The target is an HPt domain-containing protein from unclassified Elusimicrobiota.

Target sequence: MDIAEKVLIQPDPEIRHLVDGYLENVRRDLGAVGRGLEAGDLQKARSVGHILKGTGASFDCGEITRLGGLLEEAAKSGDVAAARDRVQELAAYVLRIEVAPS

Starting nanobody (both chains numbered sequentially): QVQLQESGGGLVQPGGSLRLSCAASGRIFDTDAMSWFRQAPGKEREFVAVAFRGGPFTFYADSVQGRFTVSRDDAKNTVYLQMNSLKPEDTAVYYCAISRSGQGISSARYWGQGTQVTVSS

Predicted complex (target, then binder):
């Protein structure tokens, strides 16, 4: 995985000012999910997965929508290992995001 | 508004170990990513490792996977790089960086001045 490779997003101009706050919330939520999974707790994974599934595409972050859905599914199935993999992938993706000026 | 200071560099034999530290001061967010980069003479700066503050996520370049470990002490706003099984190819200036939401780790806005690591037989 090339963590240094940029993922450029170009959100609609009218919500551009909200993107940094959104991404900050995503980072915070993924941290909380990761800590919960270390204790085998899937509740945060389920709720965060649901939110990410519903919000990612609105911010030009389609991969957040996709992985969020998979995280929610893993959490519903009780599959801690799969949930851990999805959170790792989400974290790697989010750390690559760069918001393009425009 | 963020200052970064690396330390712990030096001269070491192949197979040896070093531990780098990077102390951060100023306004540090619990969502910041703290990363290590390196630049060898005549080469472009390359990613080494990153620790995500606030969660248990670390990522490594393939060239250092299994040999280097990034860790953090959030109470001291410090990130560490434990470098084991060092090779001459690891010789470089090592930089600490912080990236925030909307900044990819390769485009981090805050950089330290670097610390020299030399691995020589």
């Amino acid at each position: 995985m090339d963590i240094a490779e940029k993922v450029l997003i170009q959100p609609d101009p009218e919500i551009r000012h909200l993107v940094d706050g959104y991404l900050e919330n995503v980072r915070r939520d993924l941290g909380a999910v990761g800590r919960g999974l270390e204790a085998g707790d899937l509740q945060k994974a389920r709720s965060v997965g649901h939110i990410l599934k519903g919000t990612g595409a609105s911010f030009d972050c389609g991969e957040i929508t996709r992985l969020g859905g998979l995280l929610e599914e893993a959490a519903k199935s009780g599959d801690v290992a799969a949930a851990r993999d999805r959170v790792q992938e989400l974290a790697a993706y989010v750390l690559r995001i760069e918001v393009a000026p425009s | 508004q963020v200052q970064l200071q690396e330390s712990g560099g030096g001269l070491v034999q192949p197979g040896g170990s070093l531990r780098l530290s990077c102390a951060a001061s100023g306004r540090i967010f619990d969502t910041d990513a703290m990363s290590w980069f390196r630049q060898a003479p005549g080469k472009e700066r390359e990613f080494v490792a990153v620790a995500f503050r606030g969660g248990p996520f670390t990522f490594y370049a393939d060239s250092v996977q299994g040999r280097f470990t990034v860790s953090r002490d959030d109470a001291k706003n410090t990130v560490y790089l434990q470098m084991n099984s060092l090779k001459p190819e690891d010789t470089a200036v090592y930089y600490c960086a912080i990236s925030r939401s909307g900044q990819g780790i390769s485009s981090a806005r805050y950089w330290g001045q670097g610390t020299q690591v030399t691995v020589s037989s």

All structures and outcomes below are computed, so they are plausible predictions that no measurement has confirmed.

## Mutant 1

With Ile28Leu + Arg53Ala, computed binding goes up sharply over the starting design. CDR1 position 28 makes no lasting contact in either form. In CDR2, Arg53 has none either, while Ala53 grazes target Arg27 and Gly31. Binder Val50 now reaches target Leu95, and Phe52 gains target Leu30 and Ala91, though Phe57 lets go of Leu30. Removing a positive charge near the target's arginines may help this loop settle, but neither mutation is tested alone. Both carry forward in what is now the current lead.

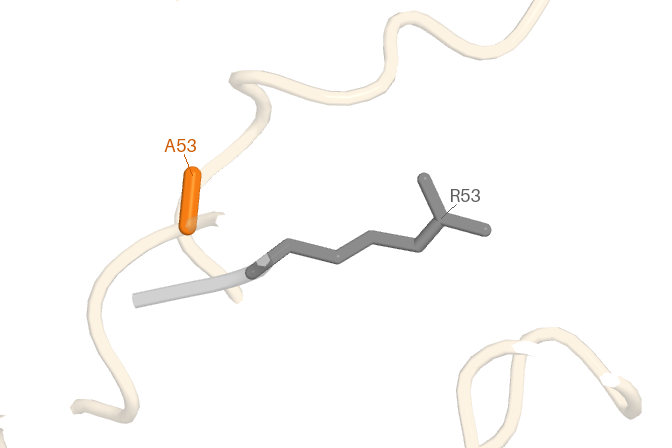
Arg53Ala, with no target residue near enough to draw; close-ups show old side chains in gray, new ones in orange and target residues in blue. In every panel, a dashed line is a polar contact in that particular model; a bond that most other predictions lack is treated as absent in the text.

## Mutant 2

Arg100Tyr + Ser101Lys, both in CDR3, falls far below the current lead in silico. In the lead, Arg100 only brushes target Arg27, while Ser101 sits against target Leu23 and Glu24 and hydrogen-bonds to the latter. The mutant has no reliable placement, so crowding by lysine is only a guess.

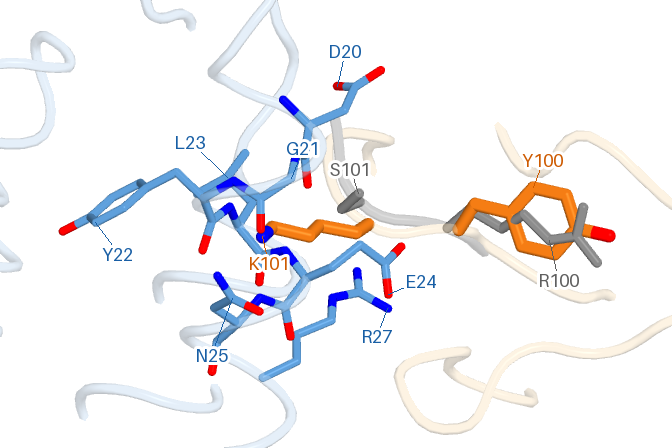
Arg100Tyr + Ser101Lys overlaid on the earlier pose, near target Leu23, Glu24 and Arg27.

## Mutant 3

Predicted binding is much weaker for Phe52Ile + Arg100Thr + Ser101Thr. The Phe52 ring spans target Arg27, Leu30, Ala91 and Leu95, whereas isoleucine keeps only Leu95. Thr100 stays peripheral, and Thr101 keeps serine's packing but not its hydrogen bond. Lost ring coverage and lost polar contact could both contribute.

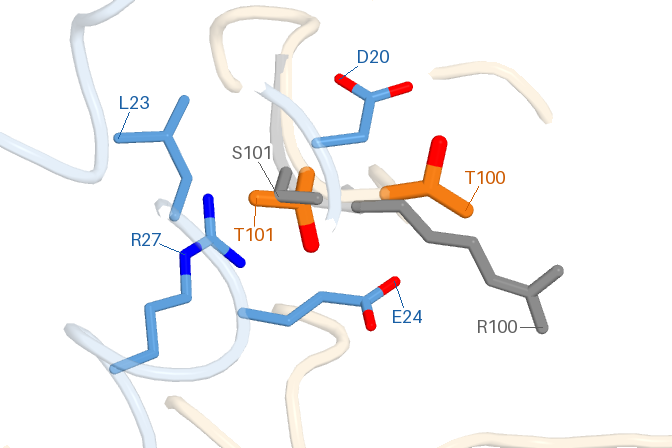
Arg100Thr + Ser101Thr beside target Leu23, Glu24 and Arg27.

## Mutant 4

Phe59Leu + Gln103Met + Ile105Leu sends computed binding down steeply. In CDR2, Phe59 covers a largely nonpolar patch of target Ile3, Gln88, Ala91, Ala92 and Leu95; leucine reaches only Ala92. In CDR3, position 103 remains marginal, while Leu105 preserves the backbone bond to target Leu95 and adds packing on Ile3. The uncovered patch is the likeliest cost.

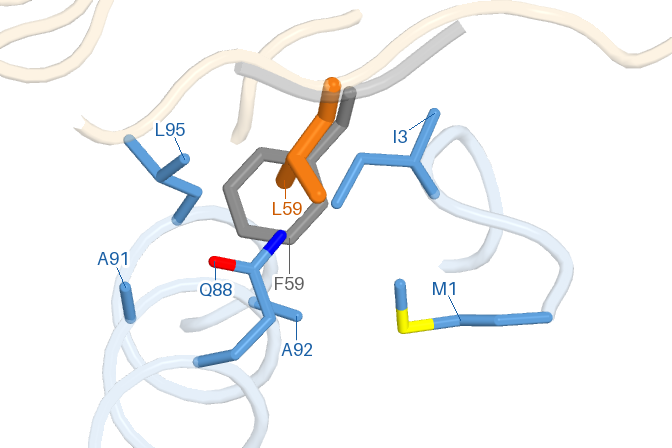
Phe59Leu facing target Ile3, Gln88, Ala91, Ala92 and Leu95.

## Mutant 5

Phe52Trp + Phe59Gly + Gly102Ser underperforms the lead by a wide margin in silico. The nanobody adopts a different pose, with Trp52 against target Thr55, Ser58 and the target's own Phe59. Binder Gly59 merely skims target Leu18, and Ser102 lacks glycine's backbone bond to target Val99. Enlarging one ring while deleting the other probably spoils the original fit.

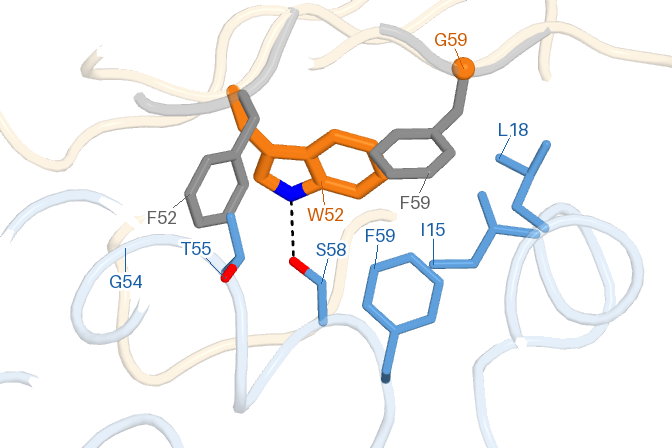
Phe52Trp + Phe59Gly, with the old binder overlaid on the new pose, near target Leu18, Thr55, Ser58 and Phe59.

## Mutant 6

For Phe52Gln + Arg100Ala + Gly102Phe, computed binding drops heavily. Gln52 hydrogen-bonds to the backbone of target Arg27 but gives up Leu30, Ala91 and Leu95, suggesting that a polar bond is a poor trade for nonpolar cover here. Ala100 stays marginal, and Phe102 lies on target Asp20 instead of bonding to the Val99 backbone.

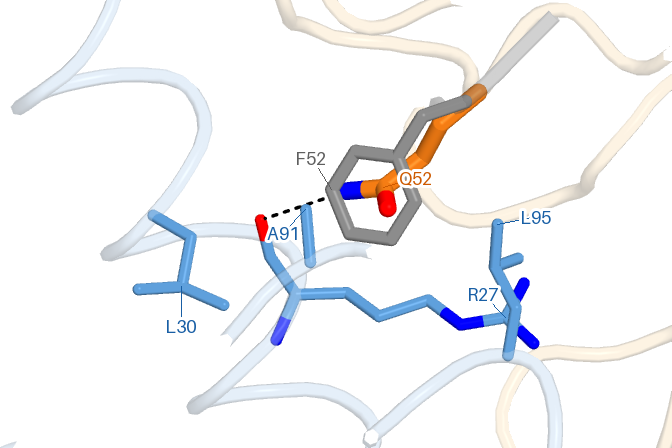
Phe52Gln among target Arg27, Leu30, Ala91 and Leu95.

## Mutant 7

Asp32Asn + Ser101Gly + Ser107Asp has far weaker predicted binding, and its pose is uncertain. In the lead, CDR1 Asp32 lightly touches target Arg27, Ser101 bonds to target Glu24, and CDR3 Ser107 bonds to target Lys6 and Glu98. The mutant removes both hydroxyls and may put an acid uncomfortably near Glu98.

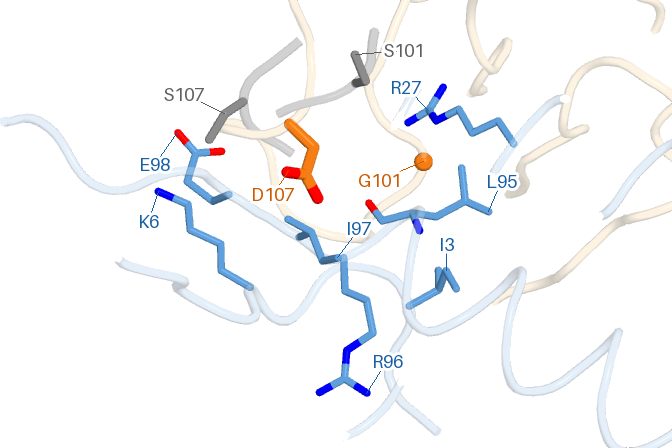
Ser101Gly + Ser107Asp overlaid on the earlier pose, with target Lys6, Arg27 and Glu98.

## Mutant 8

Computed binding goes down a long way with Pro56Tyr + Phe59Leu + Ser101Trp. In CDR2, Tyr56 keeps proline's contacts with target Gly34 and Glu38, adding Arg35 and a bond to the Gly34 backbone. Leu59, however, holds only target Ile3 and Ala92, and Trp101 bonds to target Glu24 through its backbone without serine's packing. These losses seem to outweigh the gains.

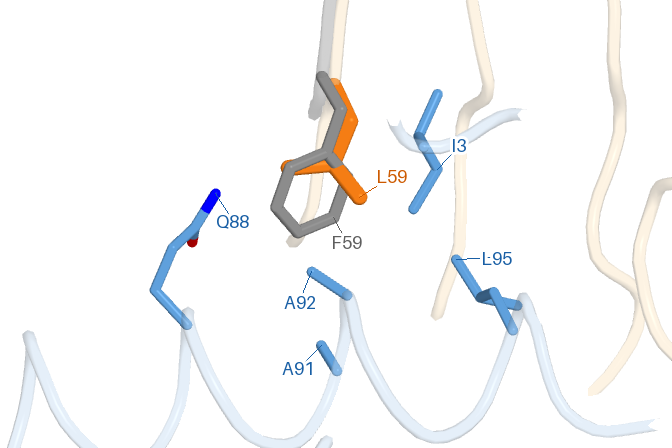
Phe59Leu beside target Ile3, Gln88, Ala91, Ala92 and Leu95.

## Mutant 9

Phe59Leu + Ser107Tyr badly underperforms in silico. Leu59 retains only target Gln88 and Ala92, and the neighboring binder Phe57 slips off Gln88 and Ala91, hinting that the two rings support each other. Tyr107 leans on target Lys6 but loses serine's hydrogen bonds to Lys6 and Glu98.

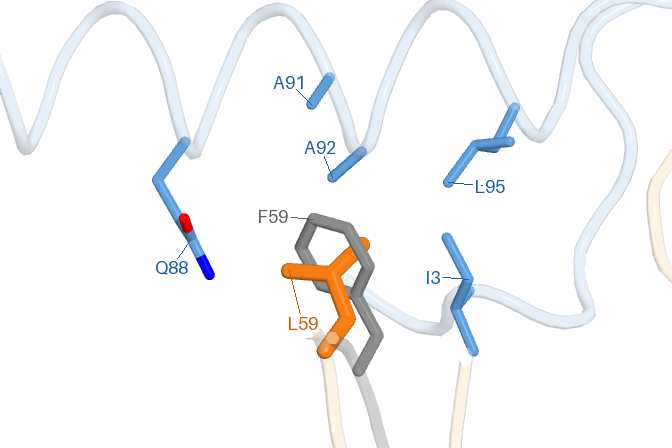
Phe59Leu with target Ile3, Gln88, Ala91, Ala92 and Leu95.

## Mutant 10

With Gly55Thr + Phe57Asn in CDR2, predicted binding is greatly weakened. The lead's Gly55 hardly meets target Gly31 and Arg35, but Phe57 rests on target Gly34, Val87, Gln88 and Ala91. No dependable pose emerges; a small polar amide is presumably a poor substitute on that surface.

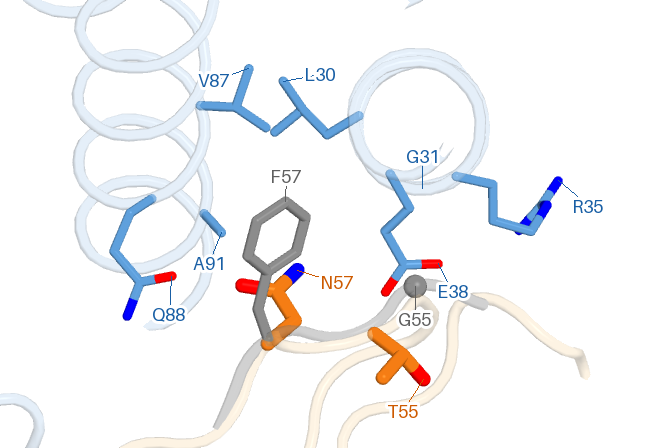
Gly55Thr + Phe57Asn overlaid on the earlier pose, near target Gly31, Arg35, Val87, Gln88 and Ala91.

## Mutant 11

Phe29Leu + Phe59Gly brings a large fall in computed binding and leaves the pose unresolved. CDR1 Phe29 only skirts target Glu24 in the lead, though it could help shape its loop. Stripping away the Phe59 ring, which covers target Ile3, Ala91 and Leu95 among others, is the more obvious suspect.

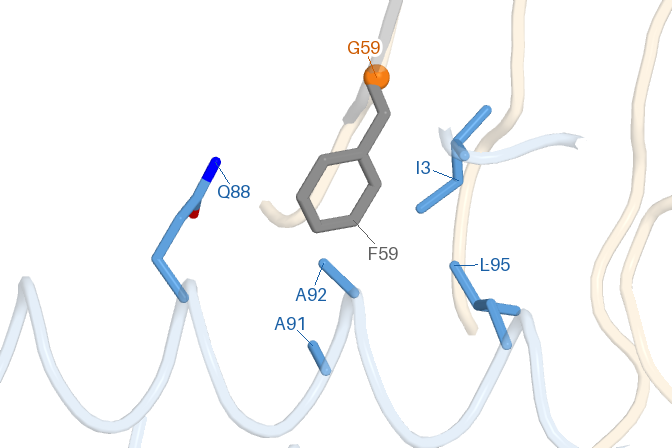
Phe59Gly overlaid on the earlier pose, facing target Ile3, Gln88, Ala91, Ala92 and Leu95.

## Mutant 12

Phe52Tyr + Ser99Pro trails the lead by far in silico. Tyr52 keeps target Arg27, Ala91 and Leu95 but loses Leu30. CDR3 Pro99 no longer makes serine's backbone bond to target Arg27, and binder Thr31 stops packing on that arginine. Proline's rigidity may distort the loop, so the tyrosine cannot be judged separately.

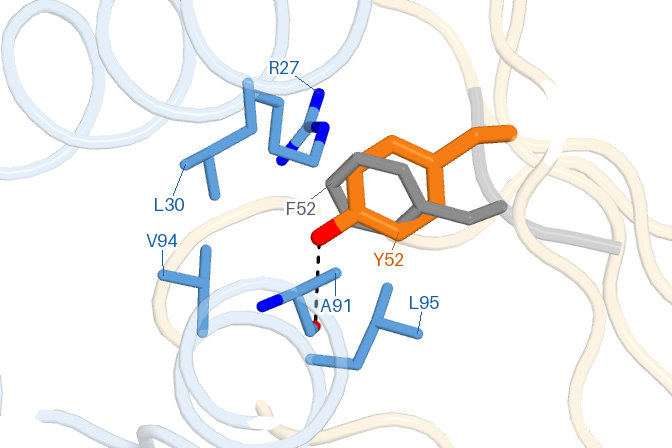
Phe52Tyr among target Arg27, Leu30, Ala91 and Leu95.

## Mutant 13

Predicted binding is far weaker with Phe59Ile + Ser99Ala. Ala99 preserves the backbone bond to target Arg27, whereas Ile59 keeps only target Ala92 from the ring's patch. As with leucine, hydrophobicity without a broad, flat face appears insufficient.

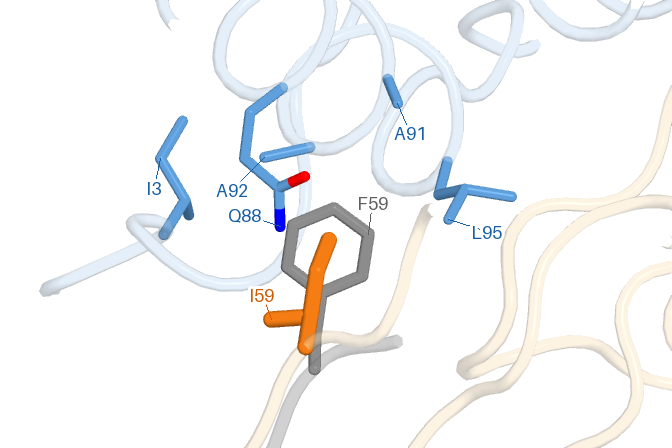
Phe59Ile opposite target Ile3, Gln88, Ala91, Ala92 and Leu95.

## Mutant 14

Gly55Ser + Pro56Val + Arg100Lys outperforms the current lead in silico. Ser55 loses glycine's faint contacts, Val56 keeps target Gly34 but not Glu38, and Lys100 grazes target Arg27 as arginine did, so these sites do not explain the gain.

Elsewhere, binder Asp30 moves its salt bridge from target Arg28 to Arg35, which loses its bond to binder Gly54. Phe57 takes over target Leu30 from Phe52, and the Gln103 backbone bonds to target Arg27. A subtle resettling of the loops may be responsible. All three mutations carry forward into the new lead.

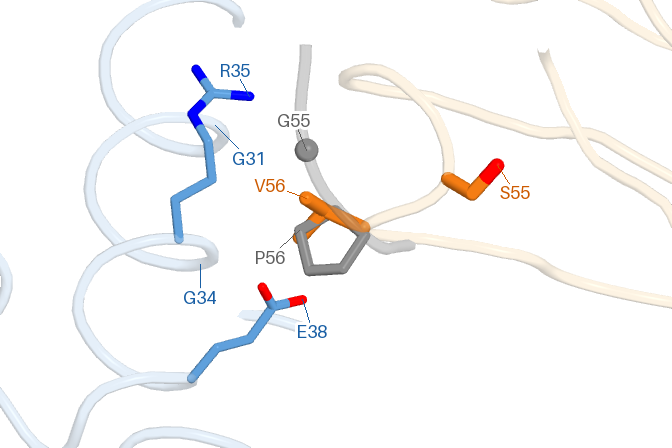
Gly55Ser + Pro56Val beside target Gly31, Gly34, Arg35 and Glu38.

## Mutant 15

Against this lead, Val50Arg + Phe52Gly + Phe57Met lowers computed binding drastically, with no trustworthy pose. In the lead, these CDR2 residues together cover target Leu30, Val87, Ala91 and Leu95. Removing both rings and introducing a charge near Leu95 probably dismantles that nonpolar core.

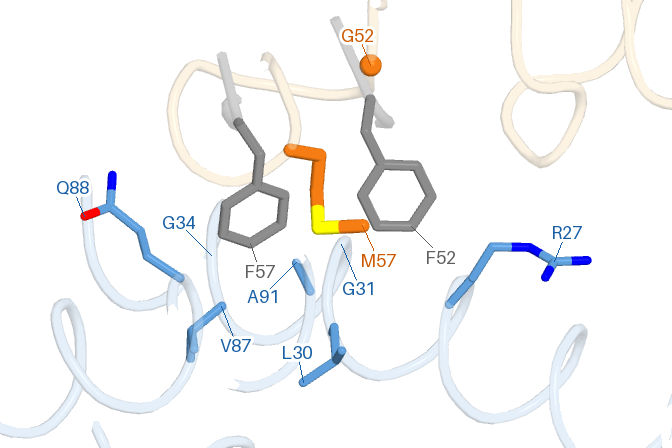
Phe52Gly + Phe57Met with target Arg27, Leu30, Val87, Gln88 and Ala91.

## Mutant 16

Phe57Ser + Ser101Arg + Gly102Pro performs far worse in silico and cannot be placed reliably. Serine is likely too small to replace Phe57 on target Leu30, Val87, Gln88 and Ala91. Arginine adds bulk where Ser101 meets target Glu24, and proline stiffens a position that only brushes target Asp20 and Leu23. Any of these could matter.

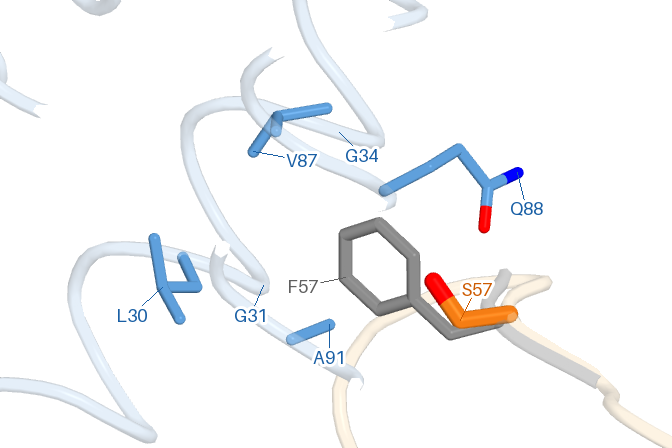
Phe57Ser overlaid on the earlier pose, near target Leu30, Val87, Gln88 and Ala91.

## Mutant 17

Ser99His + Lys100Val + Ser106Leu, all in CDR3, makes predicted binding much weaker. His99 keeps the backbone bond to target Arg27, and Val100 gains one as Gln103 loses its own. Leu106 packs on target Ala4, giving up serine's bond to that backbone and its contact with target Lys6. Binder Ile105 also stops packing on target Ile3 and Leu95, suggesting a local loosening.

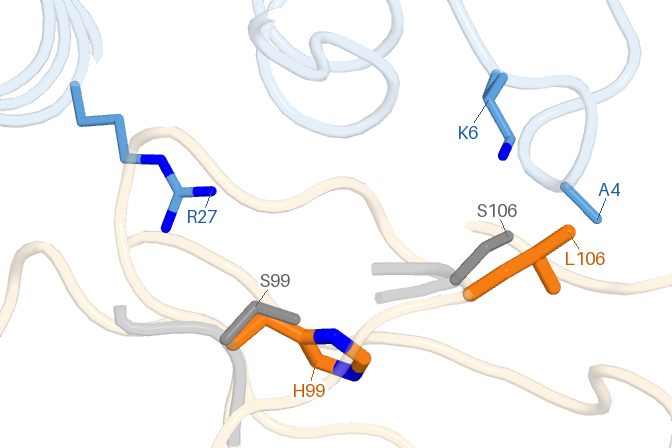
Ser99His + Ser106Leu with target Ala4, Lys6 and Arg27.

## What the target wants

The best design is mutant 14, carrying Ile28Leu + Arg53Ala + Gly55Ser + Pro56Val + Arg100Lys. Its modelled interface is confident, and its predicted binding is far stronger than the starting design's.

Final sequence: QVQLQESGGGLVQPGGSLRLSCAASGRLFDTDAMSWFRQAPGKEREFVAVAFAGSVFTFYADSVQGRFTVSRDDAKNTVYLQMNSLKPEDTAVYYCAISKSGQGISSARYWGQGTQVTVSS

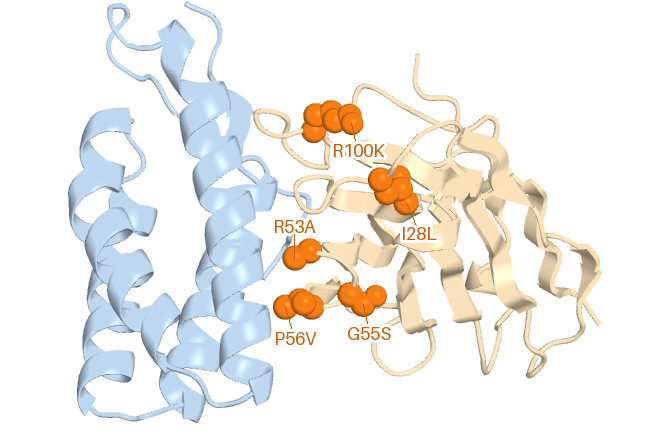
The final complex, with the target pale blue, the binder pale orange and side chains changed from the start as orange spheres.

Every mutant combines mutations, so preferences at single positions are inferences. The predictions favor phenylalanine at binder positions 52, 57 and 59, covering the nonpolar surface around target Ile3, Leu30, Val87, Ala91, Ala92 and Leu95, with support from binder Phe47, Val50 and Ile105.

Around this core, they favor small serines at 99, 101, 106 and 107, and a CDR3 backbone free to bond with target Arg27, Leu95 and Ile97. In CDR1, Thr31 holds target Arg27 and Asp30 pairs with target Arg35.

Gains come with changes at the margins, including alanine in place of arginine at 53. The predictions argue against shrinking the three CDR2 rings or making them polar, replacing the CDR3 serines with bulky or charged residues, and putting proline at 99 or 102.